The target is a carboxypeptidase-like regulatory domain-containing protein from Pricia, or possibly one domain of it: MKTVFLFVSLMLSMAAAAQSYGSVSGTIIDMEMNGEPLLFANIELKGAQKSAQTNLNGNFEIAEVDPGTYILAISFPGYETLEMPVKIEQNKRVSVQRELNAKSIDIGAALQAEGISKRQISGLVSSSSR

The starting design is an 82-residue helical minibinder: DNDDEPLTEEQEKAVERFVYLMAVYSSRIAPEKSAKLLEEFFKIALEQLDSLVEKQGLPDRVYEGLRQMIEESYERLMAKIQ

Here is the predicted structure of the unmutated complex.
Amino acid sequence: MKTVFLFVSLMLSMAAAAQSYGSVSGTIIDMEMNGEPLLFANIELKGAQKSAQTNLNGNFEIAEVDPGTYILAISFPGYETLEMPVKIEQNKRVSVQRELNAKSIDIGAALQAEGISKRQISGLVSSSSR
Amino acid sequence: DNDDEPLTEEQEKAVERFVYLMAVYSSRIAPEKSAKLLEEFFKIALEQLDSLVEKQGLPDRVYEGLRQMIEESYERLMAKIQ
């Protein structure tokens, strides 16, 4: 009797402590640049309090996520934030590939901050035989 | 190659968006003060420029101007790391 109770109690404790995580990974594409990777996009898994950024290849990963349903939020300055539900299952990696679209972009202000004027760009695009 | 023709509105917008994007990327890279990261980004920026030029059919003068702009930005950012 005692041995069986101890074994059952241990199995219940092991089951309660056994936690199998999932993960989500993916690629973020810049629709404004014909599907080029979007670098440094912010990735948030709402409800799990985890986040990541896309790397120089546009890839991200959020690991060690408890099973459940979350909201994956993808954002970048000047782009529309994308939110989508994701279901995380134990011992599984969810793979996503999503695209971001630009909002209305004020290129003048952004270029001015970098010291680049629209006049410099116009010089690049104008005819050389003017 | 039509160096004497003005760009189309679509080509101009694509160039403007490319320059904006490079500016945002540079603003994210500069605080890291990492020569390795900056060198890796410079290679990627040139690859994306090649893709832009091919996809949009941009003339050589635009390629050369954008390449020079990227190179000058790279040199400026590298100098700040020292």
């Amino acid at each position: 009797m005692k041995t069986v109770f101890l074994f059952v109690s241990l199995m219940l404790s092991m089951a309660a402590a056994a936690q199998s995580y999932g993960s989500v990974s993916g690629t973020i594409i810049d629709m404004e640049m014909n599907g080029e990777p979007l670098l440094f996009a912010n990735i948030e898994l709402k409800g799990a309090q985890k986040s990541a950024q896309t790397n120089l290849n546009g890839n991200f990963e959020i690991a060690e996520v408890d099973p459940g349903t979350y909201i994956l939020a993808i954002s970048f300055p000047g782009y529309e934030t994308l939110e989508m539900p994701v279901k995380i299952e134990q011992n599984k990696r969810v793979s996503v590939q999503r695209e971001l679209n630009a909002k209305s972009i004020d290129i003048g202000a952004a270029l001015q901050a970098e010291g680049i004027s629209k006049r410099q760009i116009s010089g690049l695009v104008s005819s050389s035989s003017r | 190659d039509n160096d004497d023709e003005p760009l189309t509105e679509e080509q101009e917008k694509a160039v403007e968006r490319f320059v904006y994007l490079m500016a945002v990327y540079s603003s994210r890279i500069a605080p890291e003060k990492s020569a390795k990261l900056l060198e890796e980004f410079f290679k990627i920026a040139l690859e994306q420029l090649d893709s832009l030029v091919e996809k949009q059919g941009l003339p050589d003068r635009v390629y050369e101007g954008l390449r020079q702009m990227i190179e000058e930005s790279y040199e400026r950012l590298m100098a700040k790391i020292q």

The site has a nonpolar stretch, including target I107, I121 and V125, and an aromatic patch formed by target F40 and F76. Beside these lies a target loop carrying E32, M33, N34 and E36. The binder's first helix runs across the nonpolar and aromatic surfaces, its second meets that loop and target L56, and its third reaches target L124. All structures and effects on binding described here are computed, and none comes from a laboratory test. Each variant is compared with the parent sequence, meaning the best design up to that point.

The F18Q/Q48Y/Q56E variant is predicted to bind the target far worse than the starting design. In the parent sequence, binder F18 rests against target M33 and binder Q48 against target E36, while binder Q56 makes no lasting contact. The variant cannot be placed on the target with confidence, so its contacts are unknown. Losing a nonpolar partner for the methionine may matter, but the three changes cannot be separated.

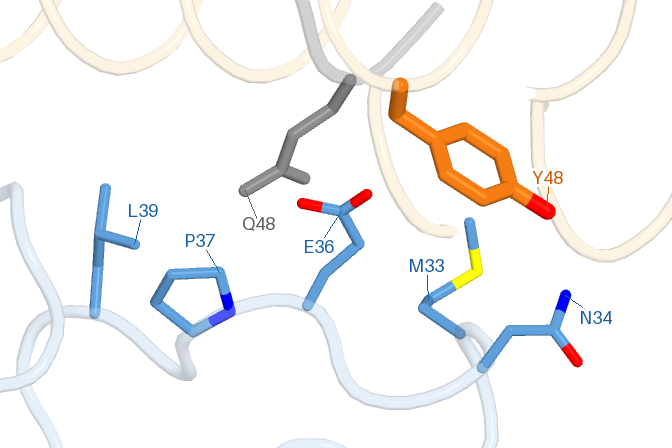
Q48Y, with the variant laid onto the parent's pose near target M33, E36 and P37; close-ups show the old side chain in gray, the new in orange and target residues in blue. Here and below, any dashes link polar atoms that lie close in one sampled model; the discussion ignores those that don't recur across predictions.

The binder bearing E16L/Q48K/K55R is predicted to engage the target more tightly than the parent sequence does. On the first helix, leucine keeps the glutamate's contacts with target I107 and I121 and adds L111, replacing a charge in nonpolar surroundings. On the second helix, K48 and R55 both form salt bridges with target E36, and K48 also hydrogen-bonds to the backbone of target P37. Each change makes chemical sense, although their shares of the gain are unknown. This variant becomes the parent sequence.

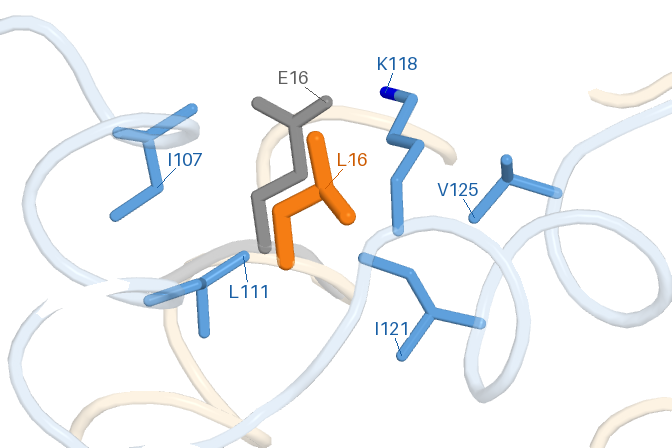
E16L among target I107, L111, I121 and V125.

The expected effect of L7I/R17A/V24A on binding is a large reduction. Binder I7 still touches target V125, as the leucine did. A17 stays against target E32 but loses the arginine's salt bridge to it and a hydrogen bond to the target K103 backbone. A24 keeps target F76 but no longer reaches P77 or E114. Shortening two side chains thins the first helix's contacts, though this variant cannot show which change matters. The parent sequence is kept.

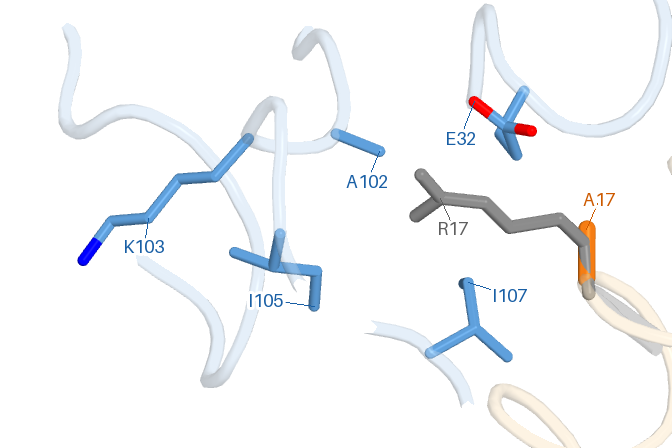
R17A near target E32 and K103.

With V24A applied alone, binding is presumably maintained. The alanine again touches only target F76, and contacts shift nearby: binder R28 gains target F76 but loses its hydrogen bond to the target F40 backbone. The preceding loss therefore seems to involve L7I, R17A or the combination. A tie does not displace the parent sequence, so valine stays.

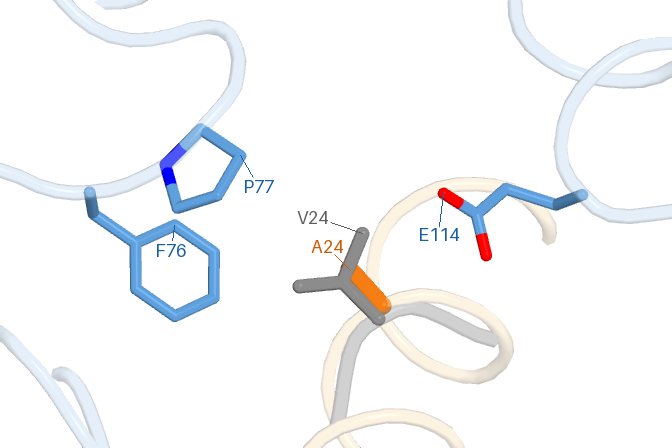
V24A facing target F76, P77 and E114.

For Y25H, the prediction is much weaker binding. Binder Y25 lies against target L38, L39, F40 and F76 and hydrogen-bonds to the L39 backbone. Histidine preserves that bond and most of the packing but loses L38, and binder K48 loses its bond to target P37. The smaller, more polar ring probably fills this hydrophobic site poorly, and the change is discarded.

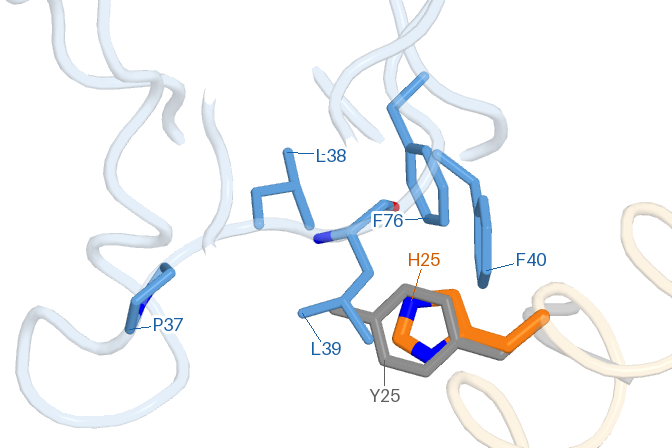
Y25H beside target L38, L39, F40 and F76.

The binder bearing K48Y/R55E is modelled as engaging the target far less tightly than the parent sequence. Y48 packs against target M33 and E36 and retains the bond to the P37 backbone, while E55 still touches target N34. Both salt bridges to target E36 disappear, however, and a negative charge now sits near that glutamate. The added packing apparently cannot compensate, and neither change is kept.

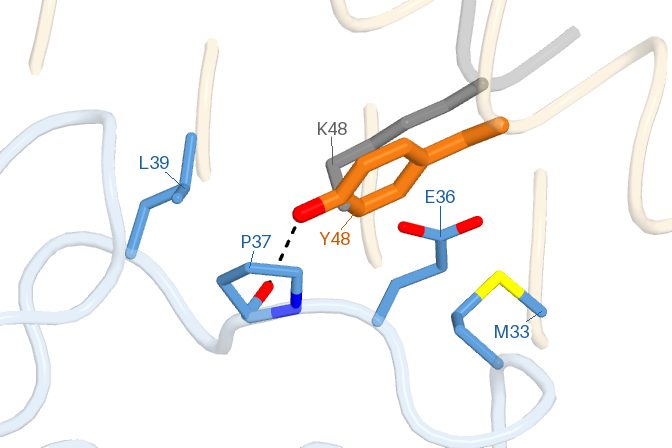
K48Y near target M33, E36 and P37.

What R55L does to predicted binding is reduce it. Leucine preserves the contact with target N34 but cannot form a salt bridge with E36. The hydrogen bonds from binder K48 to target P37 and from binder S51 to target E36 also vanish. This single change suggests that R55 supports a polar network around the loop, and the arginine stays.

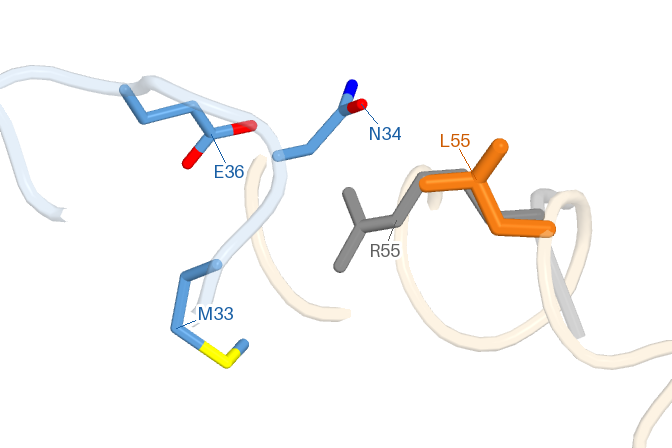
R55L beside target N34 and E36.

With A35V/S51R applied, binding is expected to be enhanced. Binder position 35, on the second helix, makes no steady target contact as either alanine or valine. At position 51, the serine's hydrogen bond to target E36 gives way to packing and a salt bridge with the same residue. More positive charge around E36 is the likelier explanation, though an indirect contribution from valine is possible. Both changes enter the parent sequence.

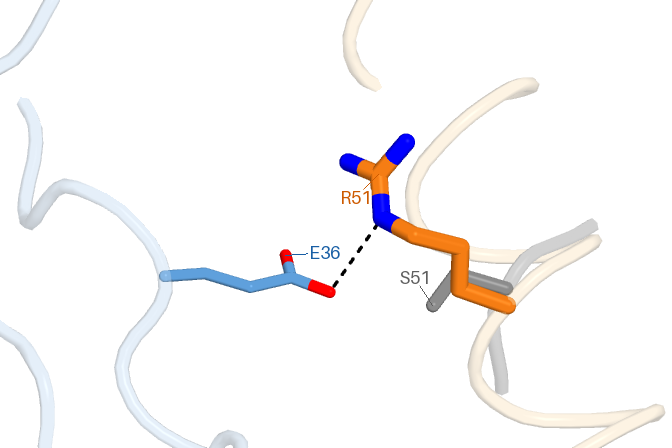
S51R next to target E36.

The V19I/V24Y variant is predicted to bind about as well as the parent sequence. Binder I19 meets target L111, I116 and I121, and binder Y24 meets target F76, P77 and E114, just as the valines did. Elsewhere, some contacts appear and others are lost. These first-helix positions seem to accept extra bulk without benefiting from it, so the valines remain.

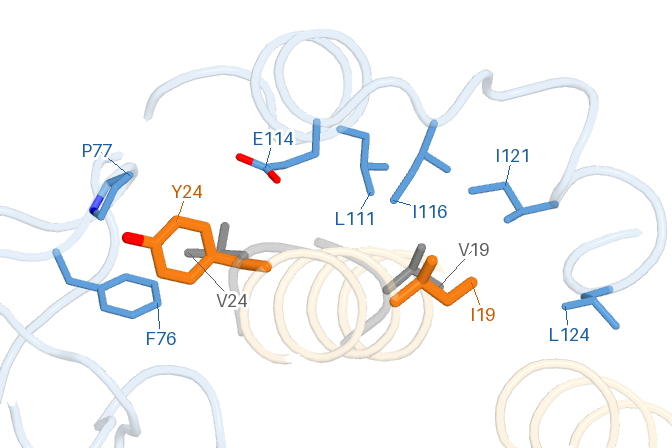
V24Y and V19I with target F76, P77, L111, E114, I116 and I121.

The binder bearing R61K is predicted to engage the target about as tightly as the parent sequence does. On the third helix, R61 hydrogen-bonds to the backbone of target L124 and S126, whereas lysine finds no stable partner. Those bonds may contribute little, perhaps because water can satisfy the same groups. The parent sequence is unchanged.

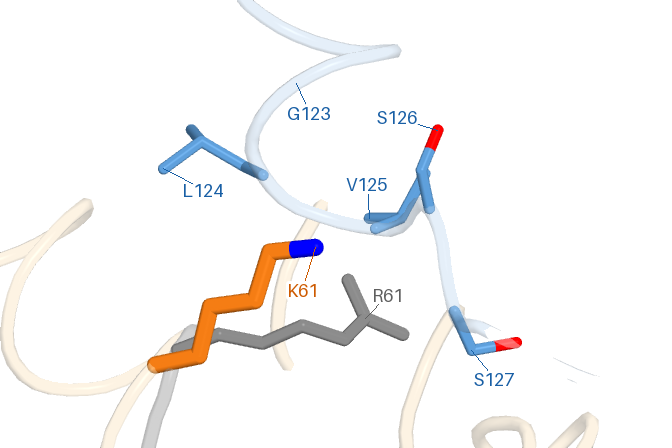
R61K near target L124 and S126.

The computed effect of D4A/I29S/K48E is to weaken binding greatly. In the parent sequence, binder D4 only grazes target S127 and R130, I29 packs against target F40, and K48 pairs with target E36. No reliable placement emerges for the variant. Charge reversal beside E36 and loss of a nonpolar partner for F40 are both plausible causes, and all three changes are dropped.

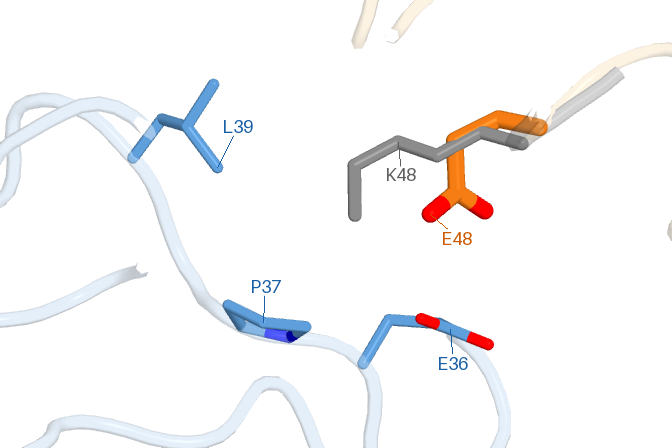
K48E near target E36, P37 and L39.

With I44V applied, predicted binding is maintained. Valine is one carbon shorter than isoleucine but still reaches target L56 from the second helix. Either branched, nonpolar side chain appears adequate for this contact, and the parent sequence keeps isoleucine.

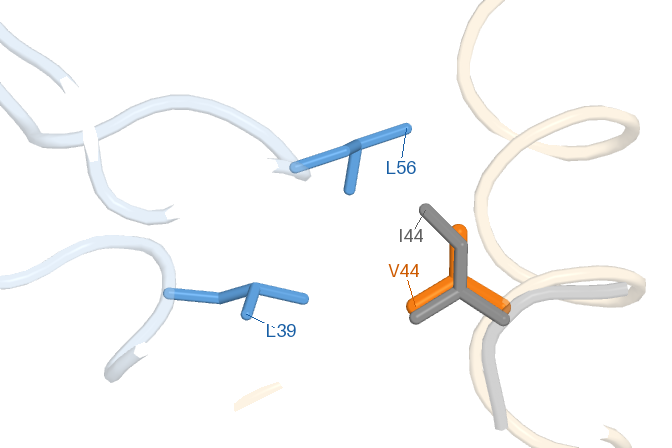
I44V beside target L39 and L56.

For P6E/V24S/R55K, the model points to weaker binding. Binder position 6 only brushes target S127 before and after. S24 keeps target F76 but loses P77 and E114, as the tolerated alanine did, although serine is more polar. K55 touches target N34 without bridging to E36, despite its positive charge. That loss echoes R55L and may explain the result, but it is not isolated here. The variant is set aside.

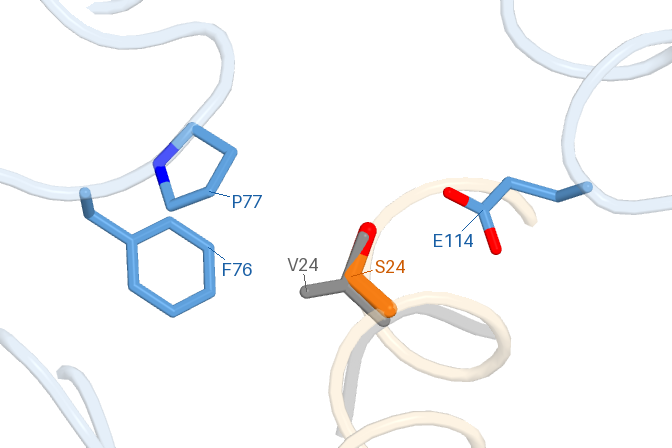
V24S facing target F76, P77 and E114.

The binder bearing D4R/R17V is expected to hold the target about as tightly as the parent sequence does. Binder position 4 remains marginal, grazing target S127. V17 trades the arginine's contact with target E32 and its bond to the K103 backbone for packing against target M33 and I107. Arginine thus seems dispensable here, possibly because valine supplies nonpolar contacts that alanine did not. Neither change is carried forward.

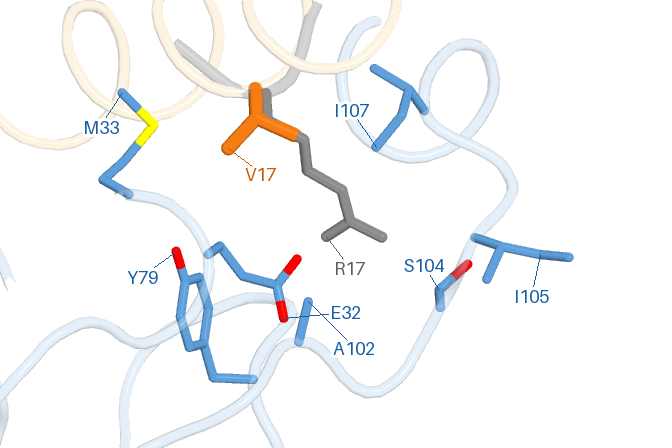
R17V near target E32, M33 and I107.

What E5M does to predicted binding is essentially nothing. Binder E5, in the N-terminal loop, makes only glancing contact with target S127, and methionine makes no steady contact. A hydrophobic side chain presumably offers little without a surface to bury against, and glutamate stays.

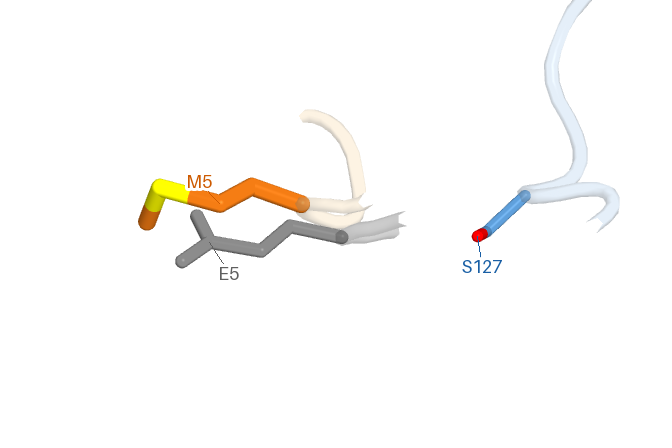
E5M near target S127.

With Y20P/F41W applied, binding is presumably reduced by a wide margin. Binder Y20 packs against target P77, I107, A110, L111 and E114 and hydrogen-bonds to the P77 backbone. Proline retains only L111 and, lacking a backbone amide hydrogen, may also distort the first helix. On the second helix, F41 meets target L39 and L56, whereas the larger tryptophan scarcely reaches L56. Either change could be costly, and both are discarded.

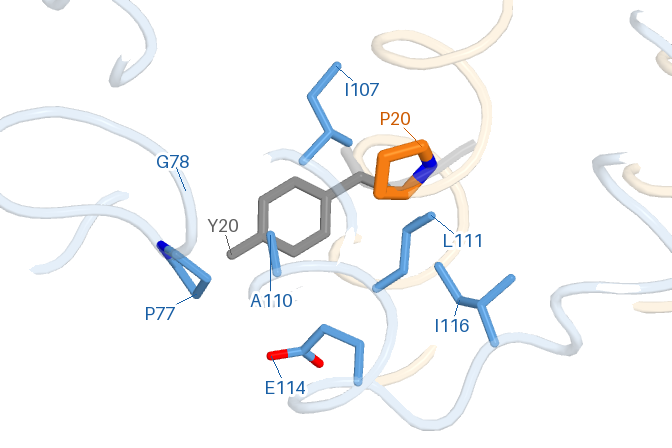
Y20P among target P77, I107, A110, L111 and E114.

The L52F variant is predicted to bind the target better. Binder L52 touched target M33 in the starting design but has no steady contact in the current parent sequence. Phenylalanine reaches that methionine, whose flexible, sulfur-containing side chain generally packs well against aromatic rings. Elsewhere, binder D4 and R17 gain hydrogen bonds to target S128 and G78, respectively, while Y20 loses its bond to target P77. The gain belongs to this one change, probably through the added packing, and it joins the parent sequence.

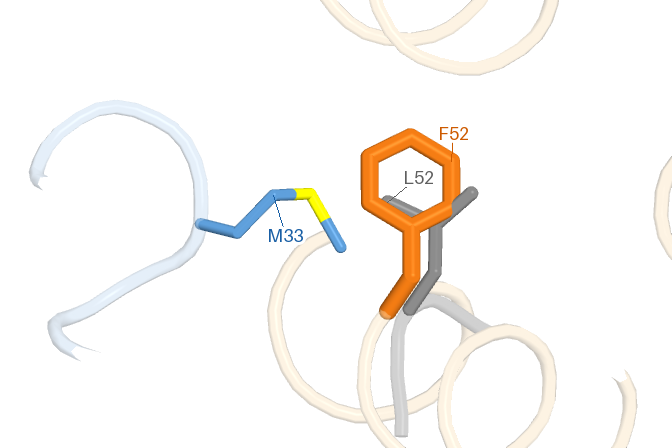
L52F beside target M33.

The binder bearing R51S/R55K is predicted to engage the target far less tightly than the parent sequence does. S51 makes only slight contact with target E36, and K55 again touches target N34 without pairing with E36. Both arginine salt bridges are lost even though binder K48 remains. Arginine's reach and broad charged group probably suit these positions, and both arginines are retained.

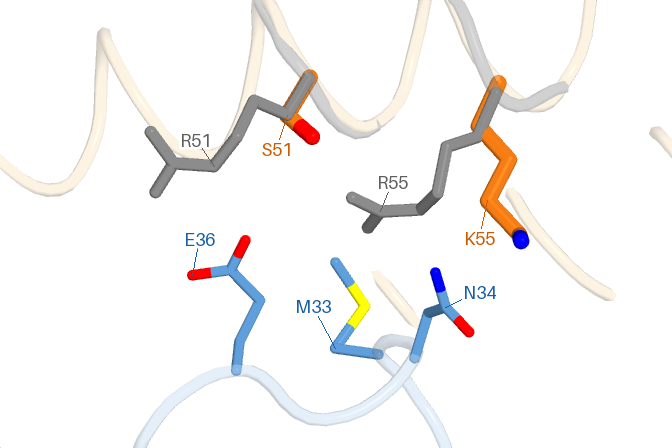
R55K and R51S near target N34 and E36.

The modelled effect of L37N on binding is negligible. Binder L37 packs against target L56, which the polar asparagine hardly touches. Binder E40 gains a contact with that leucine and may partly compensate. The parent sequence is kept.

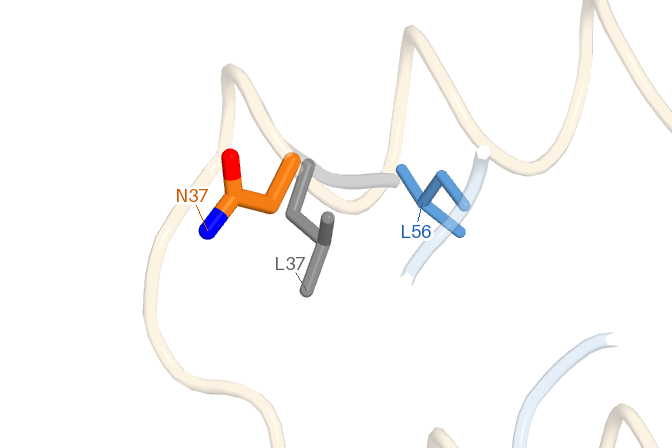
L37N beside target L56.

The best design overall carries E16L/A35V/Q48K/S51R/L52F/K55R. It is predicted to bind far better than the starting design, with a confidently modelled interface. Its sequence is: DNDDEPLTEEQEKAVLRFVYLMAVYSSRIAPEKSVKLLEEFFKIALEKLDRFVERQGLPDRVYEGLRQMIEESYERLMAKIQ

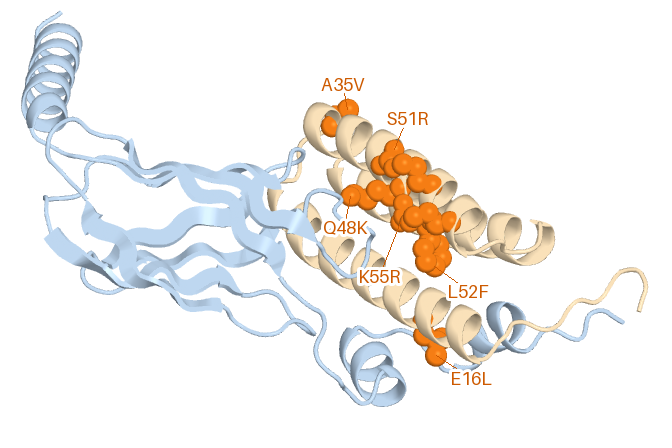
The final complex, with the target in pale blue, the binder in pale orange and side chains that differ from the start as orange spheres.

Against this target, the predictions favor positive charge around target E36, supplied by lysine at binder position 48 and arginines at 51 and 55. Every variant that replaces R55 in a parent sequence is predicted to bind worse, even with lysine, although only leucine is tested alone. Beside this cluster, the predictions favor phenylalanine at binder position 52, against target M33.

On the first helix, they favor tyrosine at position 25 for the surface around target L38, F40 and F76. Leucine at 16 appears to suit target I107, L111 and I121. Binder F18, Y20, I29 and F41 also provide nonpolar packing and seem worth preserving, though the evidence for all of these and for L16 comes from combined changes. Binder positions 5, 24, 37, 44 and 61 each tolerate a substitution with little predicted effect. The predictions argue against acidic residues near target E36, proline within the first helix, and smaller, more polar replacements for the binder's aromatic contacts.